The target is a DUF1289 domain-containing protein from Gammaproteobacteria.

Target sequence: MTQISRSQGESSPRKPDVPTAMRDLIQTLRATLPFGVPEAQICSGNCQGCSRTLLDFLESELDDWERRLAAGERLGLSEFSRLIQTSHKVRRVLIRNGLLAAGD

Starting nanobody, numbered sequentially along the chain: EVQLLESGGGEVQPGGSLRLSCAASGFTVSDYDMSWYRQAPGKQREWVSVILIWGITLYAESVKGRFTISRDNAKNTLYLQMSSLRAEDTAVYYCARMDSGGDDGSRDSWGQGTLVTVKP

Folding the sequences together gives this model.
Amino acid sequence: MTQISRSQGESSPRKPDVPTAMRDLIQTLRATLPFGVPEAQICSGNCQGCSRTLLDFLESELDDWERRLAAGERLGLSEFSRLIQTSHKVRRVLIRNGLLAAGD
Amino acid sequence: EVQLLESGGGEVQPGGSLRLSCAASGFTVSDYDMSWYRQAPGKQREWVSVILIWGITLYAESVKGRFTISRDNAKNTLYLQMSSLRAEDTAVYYCARMDSGGDDGSRDSWGQGTLVTVKP
């Protein structure tokens, strides 16, 4: 319920700018992080902060958020910022392990 | 010490364009996520855009397609190119460096702001 005809005043302002940014972030992370790299190429020695485990964790988080957004769940800037920070932690380990270039 | 200095604000007609600048000192812009926020009088601060340390740019839906965040590492400067401006874009615009440890902006370093007024 919620459609207002043209004869009504203006509708309530929309609050969900963050869901669009979150979907865009998820799509970008899937496209730019090496989720598909075979385990043999990732864990070839000292596995402190193993990149495969971190990639699997992050991918699970992305899947969960996609399901929640598809179900209409609203989120705030804190959830958006947390995913960004999690992606940085994963990215730092990937760079340290030679699986991503330190980008400009 | 960390300093952020916004500039480029001013008055503009609807549909016009402005480019905001944020000159940074005390740190390297490309080492941090850098963001723009805005605050209209009497309203809460609103997130506008972020550029991540690895170059990805993200936007609030209200500005996506109209605003572009970028940085110039040689000048250590963050930019916000605004186009197709609307009255609802009138606000003081702030750049921010996202510091580690805070995910709600309470620990972020802020500039003083630059006023953008879109005349009716």
């Amino acid at each position: 319920m919620t459609q207002i005809s043209r004869s009504q005043g203006e509708s309530s302002p929309r609050k969900p700018d963050v869901p669009t940014a979150m979907r865009d972030l998820i799509q970008t992370l899937r496209a730019t992080l090496p989720f598909g790299v075979p385990e043999a190429q990732i864990c070839s020695g000292n596995c402190q902060g193993c990149s495969r485990t971190l990639l699997d964790f992050l991918e699970s988080e992305l899947d969960d958020w996609e399901r929640r957004l598809a179900a209409g769940e609203r989120l705030g800037l804190s959830e958006f910022s947390r995913l960004i920070q999690t992606s940085h932690k994963v990215r730092r380990v990937l760079i340290r392990n030679g699986l991503l270039a330190a980008g400009d | 010490e960390v300093q952020l200095l916004e500039s480029g604000g001013g008055e503009v007609q609807p549909g016009g364009s402005l480019r905001l600048s944020c000159a940074a000192s005390g740190f390297t812009v490309s080492d941090y996520d850098m963001s723009w926020y805005r605050q209209a009088p009497g309203k809460q601060r609103e997130w506008v855009s972020v550029i991540l340390i690895w170059g990805i740019t993200l936007y609030a839906e209200s500005v996506k397609g109209r605003f572009t965040i970028s940085r110039d590492n040689a000048k250590n400067t963050l930019y916000l190119q605004m186009s197709s401006l609307r009255a609802e874009d009138t606000a003081v615009y702030y750049c921010a460096r996202m510091d580690s440890g805070g995910d709600d902006g309470s620990r972020d370093s802020w500039g003083q702001g630059t006023l953008v007024t879109v005349k009716p």

Every structure and outcome described here is computed, not measured.

Is W54Y with I56F a favourable change to the starting nanobody, our reference? No, it is predicted to be very unfavourable. In the binder's CDR2 loop, W54 rests against target L29 and R91, and I56 against target T28. The variant has no reliable placement on the target. The smaller ring at 54, the extra bulk at 56, or both could be responsible.

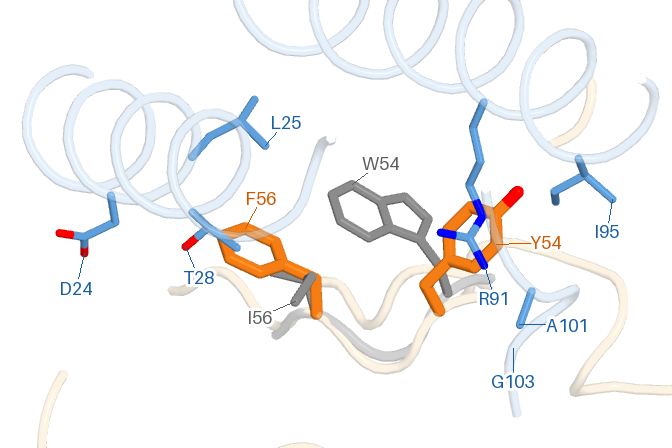
W54Y and I56F near target T28 and R91, with old side chains gray, new ones orange and target residues blue. In every panel, a dashed line is a polar contact in that particular model; the description keeps to bonds found in a majority of the models.

What is your verdict on D33S: a help, a hindrance, or neither? A large predicted hindrance. D33, in CDR1, lies against target H88 and hydrogen-bonds to it. Serine is shorter and uncharged, so it may be unable to keep that bond.

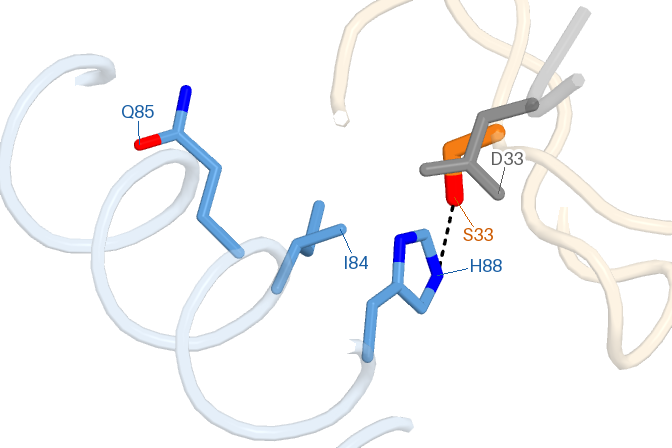
D33S beside target I84, Q85 and H88.

Does D33Y with L52I strengthen the binder's hold? No, predicted binding gets much weaker. The pair replaces the acid that bonds to target H88 and reshapes the CDR2 leucine that meets target I84. Isoleucine is still hydrophobic but branches closer to the backbone; its share of the loss is unknown.

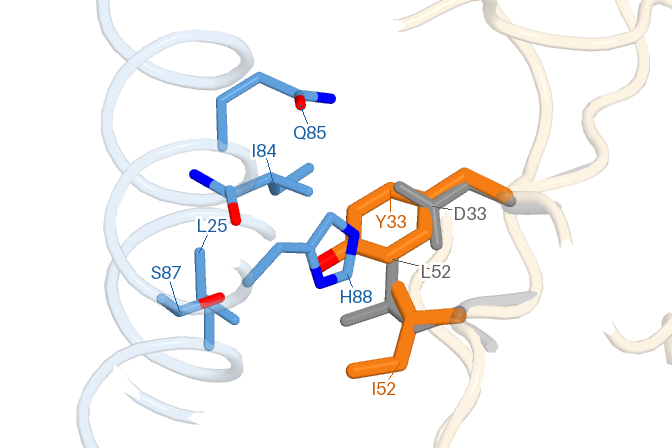
D33Y and L52I with target I84 and H88.

Could L52D with Y59S give the target a stronger partner? No, a far weaker one is predicted. Aspartate brings a charge to the hydrophobic contact with target I84, which is probably costly. Y59, also in CDR2, only grazes target A21, though losing its ring may matter too.

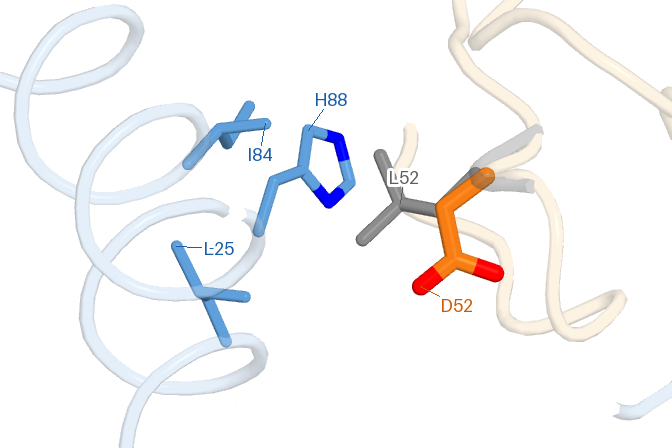
L52D near target L25, I84 and H88.

How does W54Y with I56M compare with the reference? It probably underperforms by a wide margin. Flexible methionine replaces the branched isoleucine beside target T28, and no dependable complex emerges. Both variants at these positions share W54Y, which casts suspicion on it without isolating it.

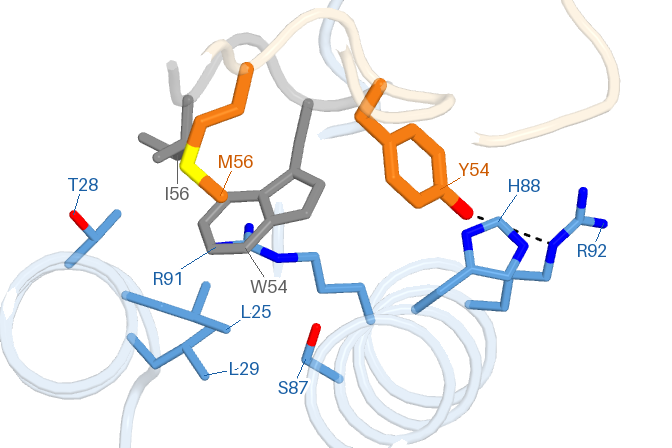
W54Y and I56M among target T28, L29 and R91.

Is D33Y alone a gain-of-affinity substitution? No, it sharply reduces predicted affinity, even with binder L52 intact. Tyrosine can form hydrogen bonds, but its large neutral ring seems a poor substitute for a compact acid next to target H88.

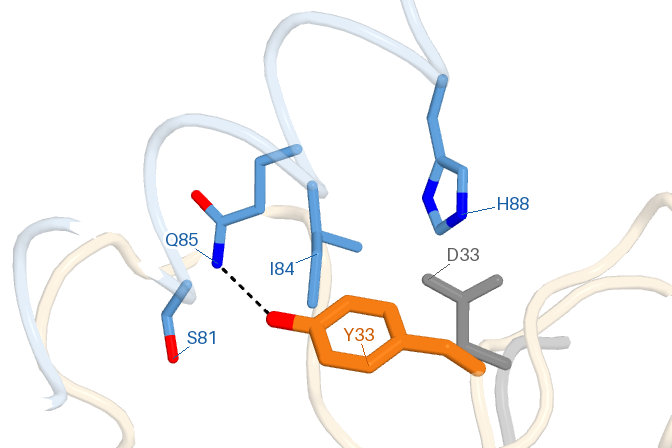
D33Y alongside target S81, I84, Q85 and H88.

Would you call L52Y with I53H favourable for binding? The prediction is strongly unfavourable. These CDR2 neighbours ordinarily lay aliphatic side chains against target I84 and H88, respectively. Rigid, more polar rings may fit poorly there, although neither change is tested alone.

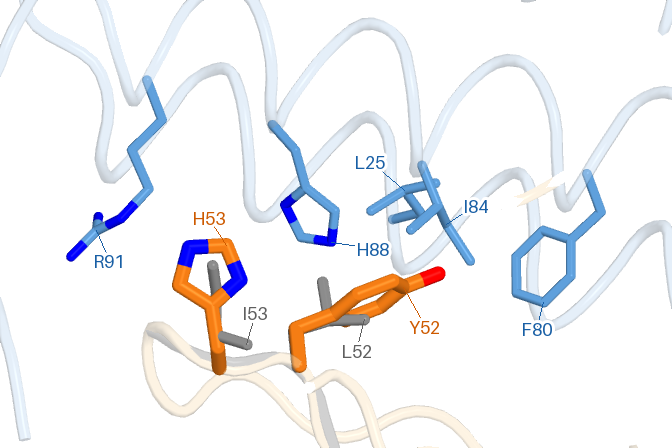
L52Y and I53H facing target I84 and H88.

Is W54L with I56V a help, a hindrance, or neither? A major hindrance, by prediction. Both side chains shrink, leaving less surface to offer target L29 and R91 at one position and target T28 at the other. With no trustworthy placement for the variant, contacts cannot tell us which change matters.

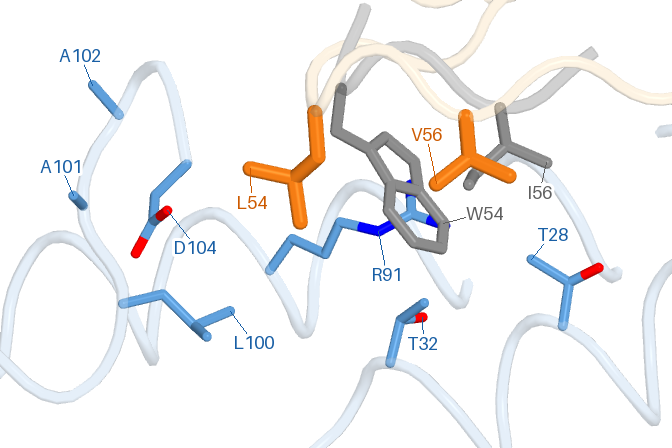
W54L and I56V near target T28, T32 and R91.

Does D33S with Y59H tighten the hold on the target? No, modelled binding is much weaker. D33S already does poorly alone, presumably by disturbing the bond to target H88. A histidine at the edge of the interface, near target A21, brings no rescue.

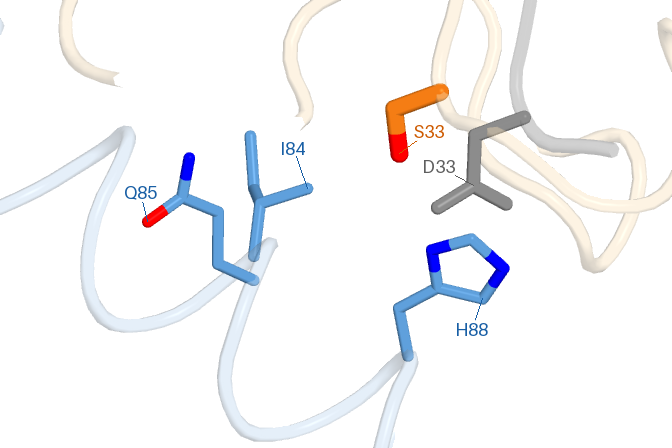
D33S, one of the paired changes, with target I84, Q85 and H88.

Does the target get a stronger partner from the binder change D103H? No, it is expected to get a far weaker one. This CDR3 aspartate only brushes target L77 and S78, so its contacts do not explain the size of the loss. Its charge or its influence on loop shape might be involved.

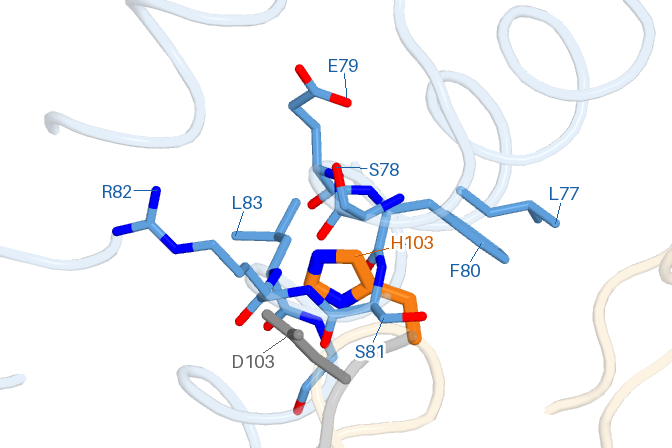
Binder D103H beside target L77, S78 and their neighbours.

How does W54Y fare on its own against the reference? It probably falls far short. Tryptophan's broad double ring can cover both a leucine and the long stem of an arginine, here target L29 and R91, and tyrosine may be too small to do so. This change could by itself account for the earlier pairs containing it, leaving I56F and I56M unjudged.

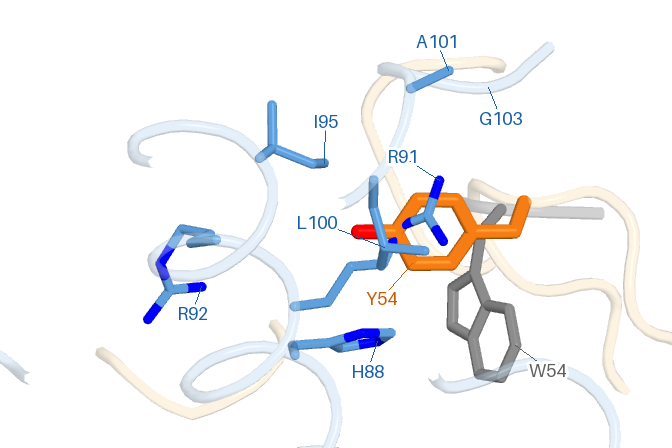
W54Y near target H88, R91 and I95.

Does L58S raise affinity? No, computed affinity drops steeply. L58, in CDR2, nestles against target D24, L25 and F80. A small polar serine would probably leave the hydrophobic part of that patch poorly covered.

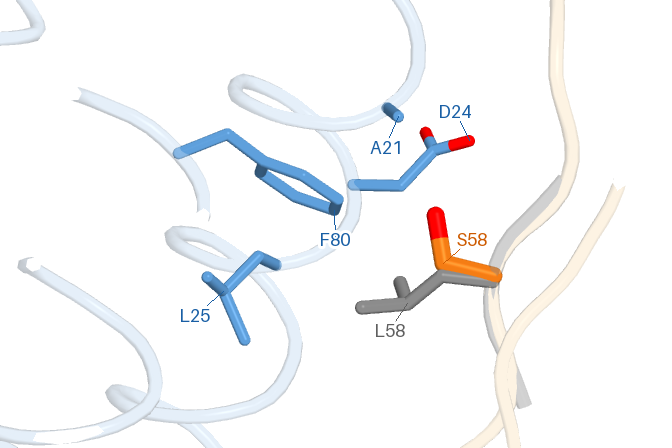
L58S with target A21, D24, L25 and F80.

Could you say whether D33E is a favourable change? It is predicted to be highly unfavourable. Glutamate keeps the negative charge but carries it one carbon farther out. Taken with serine and tyrosine, this suggests that the bond to target H88 depends on aspartate's particular reach, and that charge alone is insufficient.

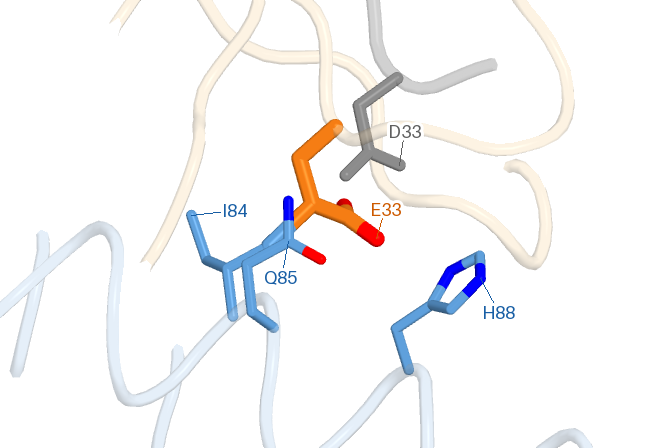
D33E next to target I84, Q85 and H88.

What about D33W with I53L: help, hindrance, or neither? A severe predicted hindrance. Both original residues touch target H88. Trading the short acid for bulky tryptophan is the likelier cause, given the other changes at 33, while the effect of leucine at 53 remains unresolved.

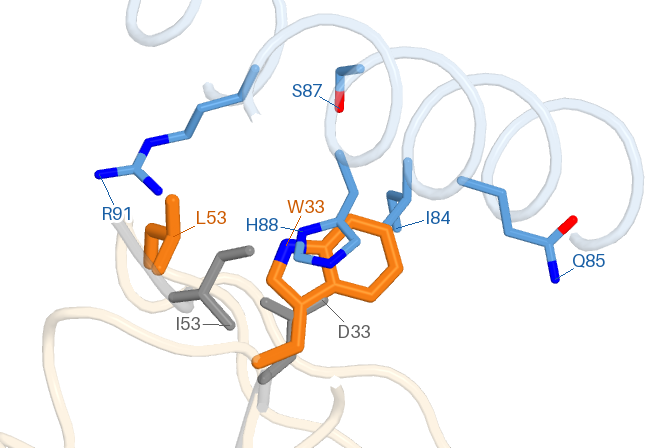
D33W and I53L around target H88, with I84 and R91 nearby.

Does L58F with G102S strengthen binding? No, it is expected to weaken it greatly. Binder G102, in CDR3, has no lasting target contact, whereas L58 fits against target D24, L25 and F80. Phenylalanine may crowd that patch, or serine may restrict a loop that needs glycine's flexibility. The starting design is still the reference.

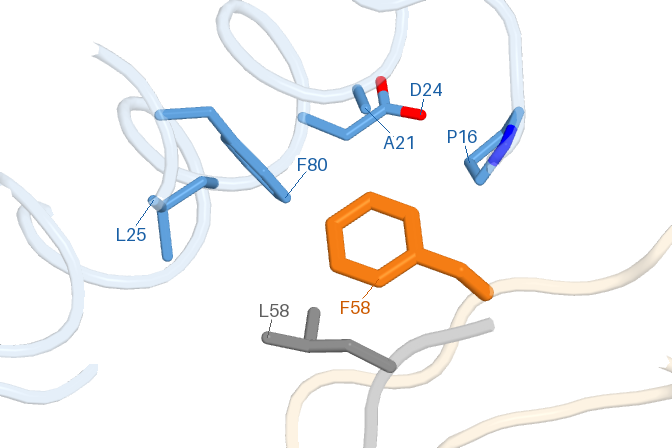
L58F among target A21, D24, L25 and F80.

Could S100Y with R107P give the target a stronger partner? Yes, a far stronger one is predicted, and both changes enter the new reference. Neither original CDR3 residue engages the target consistently. In the variant, the binder shifts position and Y100 lies across target S81, I84 and Q85, with a backbone hydrogen bond to Q85.

A tyrosine ring can plausibly cover helix surface that serine cannot reach. Binder P107 makes no persistent contact, but proline restricts the backbone and may help shape the loop. Because the changes arrive together, neither can take the credit alone.

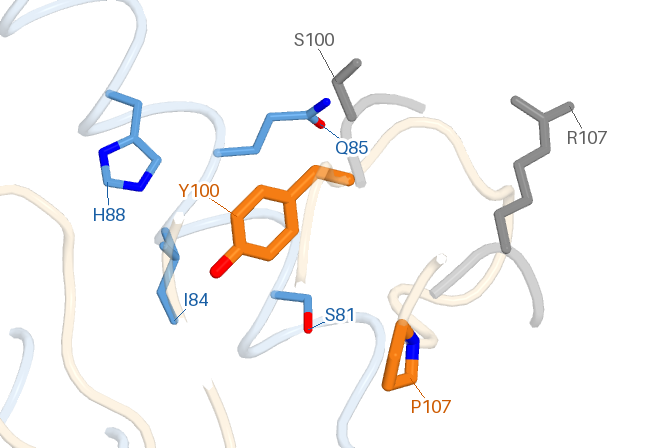
S100Y and R107P with target S81, I84, Q85 and H88.

How does I56V compare with this reference? It probably outperforms it, and the change is kept. Valine retains the contact with target T28 using one carbon fewer, while binder W54 loses a contact with target S87. The contacts do not readily explain the gain, though a smaller branched side chain may sit more comfortably. The earlier loss with I56V came alongside W54L and before the CDR3 changes, so it was no verdict on valine itself.

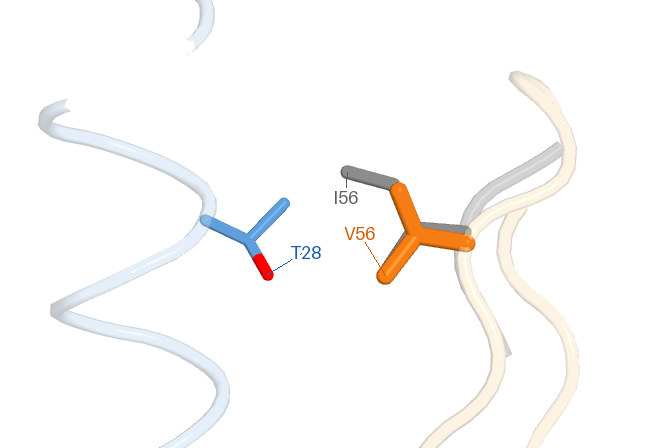
I56V beside target T28.

The best design overall carries I56V, S100Y and R107P, and is predicted to bind far better than the start: EVQLLESGGGEVQPGGSLRLSCAASGFTVSDYDMSWYRQAPGKQREWVSVILIWGVTLYAESVKGRFTISRDNAKNTLYLQMSSLRAEDTAVYYCARMDYGGDDGSPDSWGQGTLVTVKP

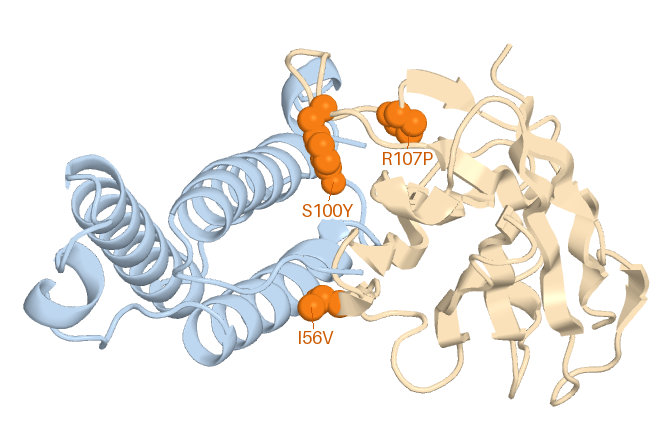
The whole complex, with the target pale blue, the binder pale orange and the side chains of I56V, S100Y and R107P as orange spheres.

The predictions favour a binder that covers this target's helices with closely fitted hydrophobic side chains and a few precise polar groups. In CDR1, that means aspartate at 33 to bond with target H88. In CDR2, it means tryptophan at 54, which ends up against target H88 and R91, and leucine at 58 against target D24, L25 and F80. Compact valine suits position 56 by target T28. Aliphatic L52 and I53 are sensible to keep against target I84 and H88, although they are changed only in pairs. In CDR3, the predictions favour aromatic Y100 over target S81, I84, Q85 and H88, together with P107, and they favour retaining D103.

Other contacts in the final model are untested. The backbone of binder G105 bonds to target S81. In the framework, W47 covers target A21, L77 and F80, E61 hydrogen-bonds to target T20, and K64 forms a salt bridge with target D24, while E46 sits near the like-charged target D17.

The predictions argue most clearly against shortening, lengthening or enlarging the binder's side chain at 33, using a smaller ring at 54, placing a small polar residue at 58, or putting histidine at 103. Even seemingly conservative changes such as D33E and W54Y carry a large predicted cost on this surface.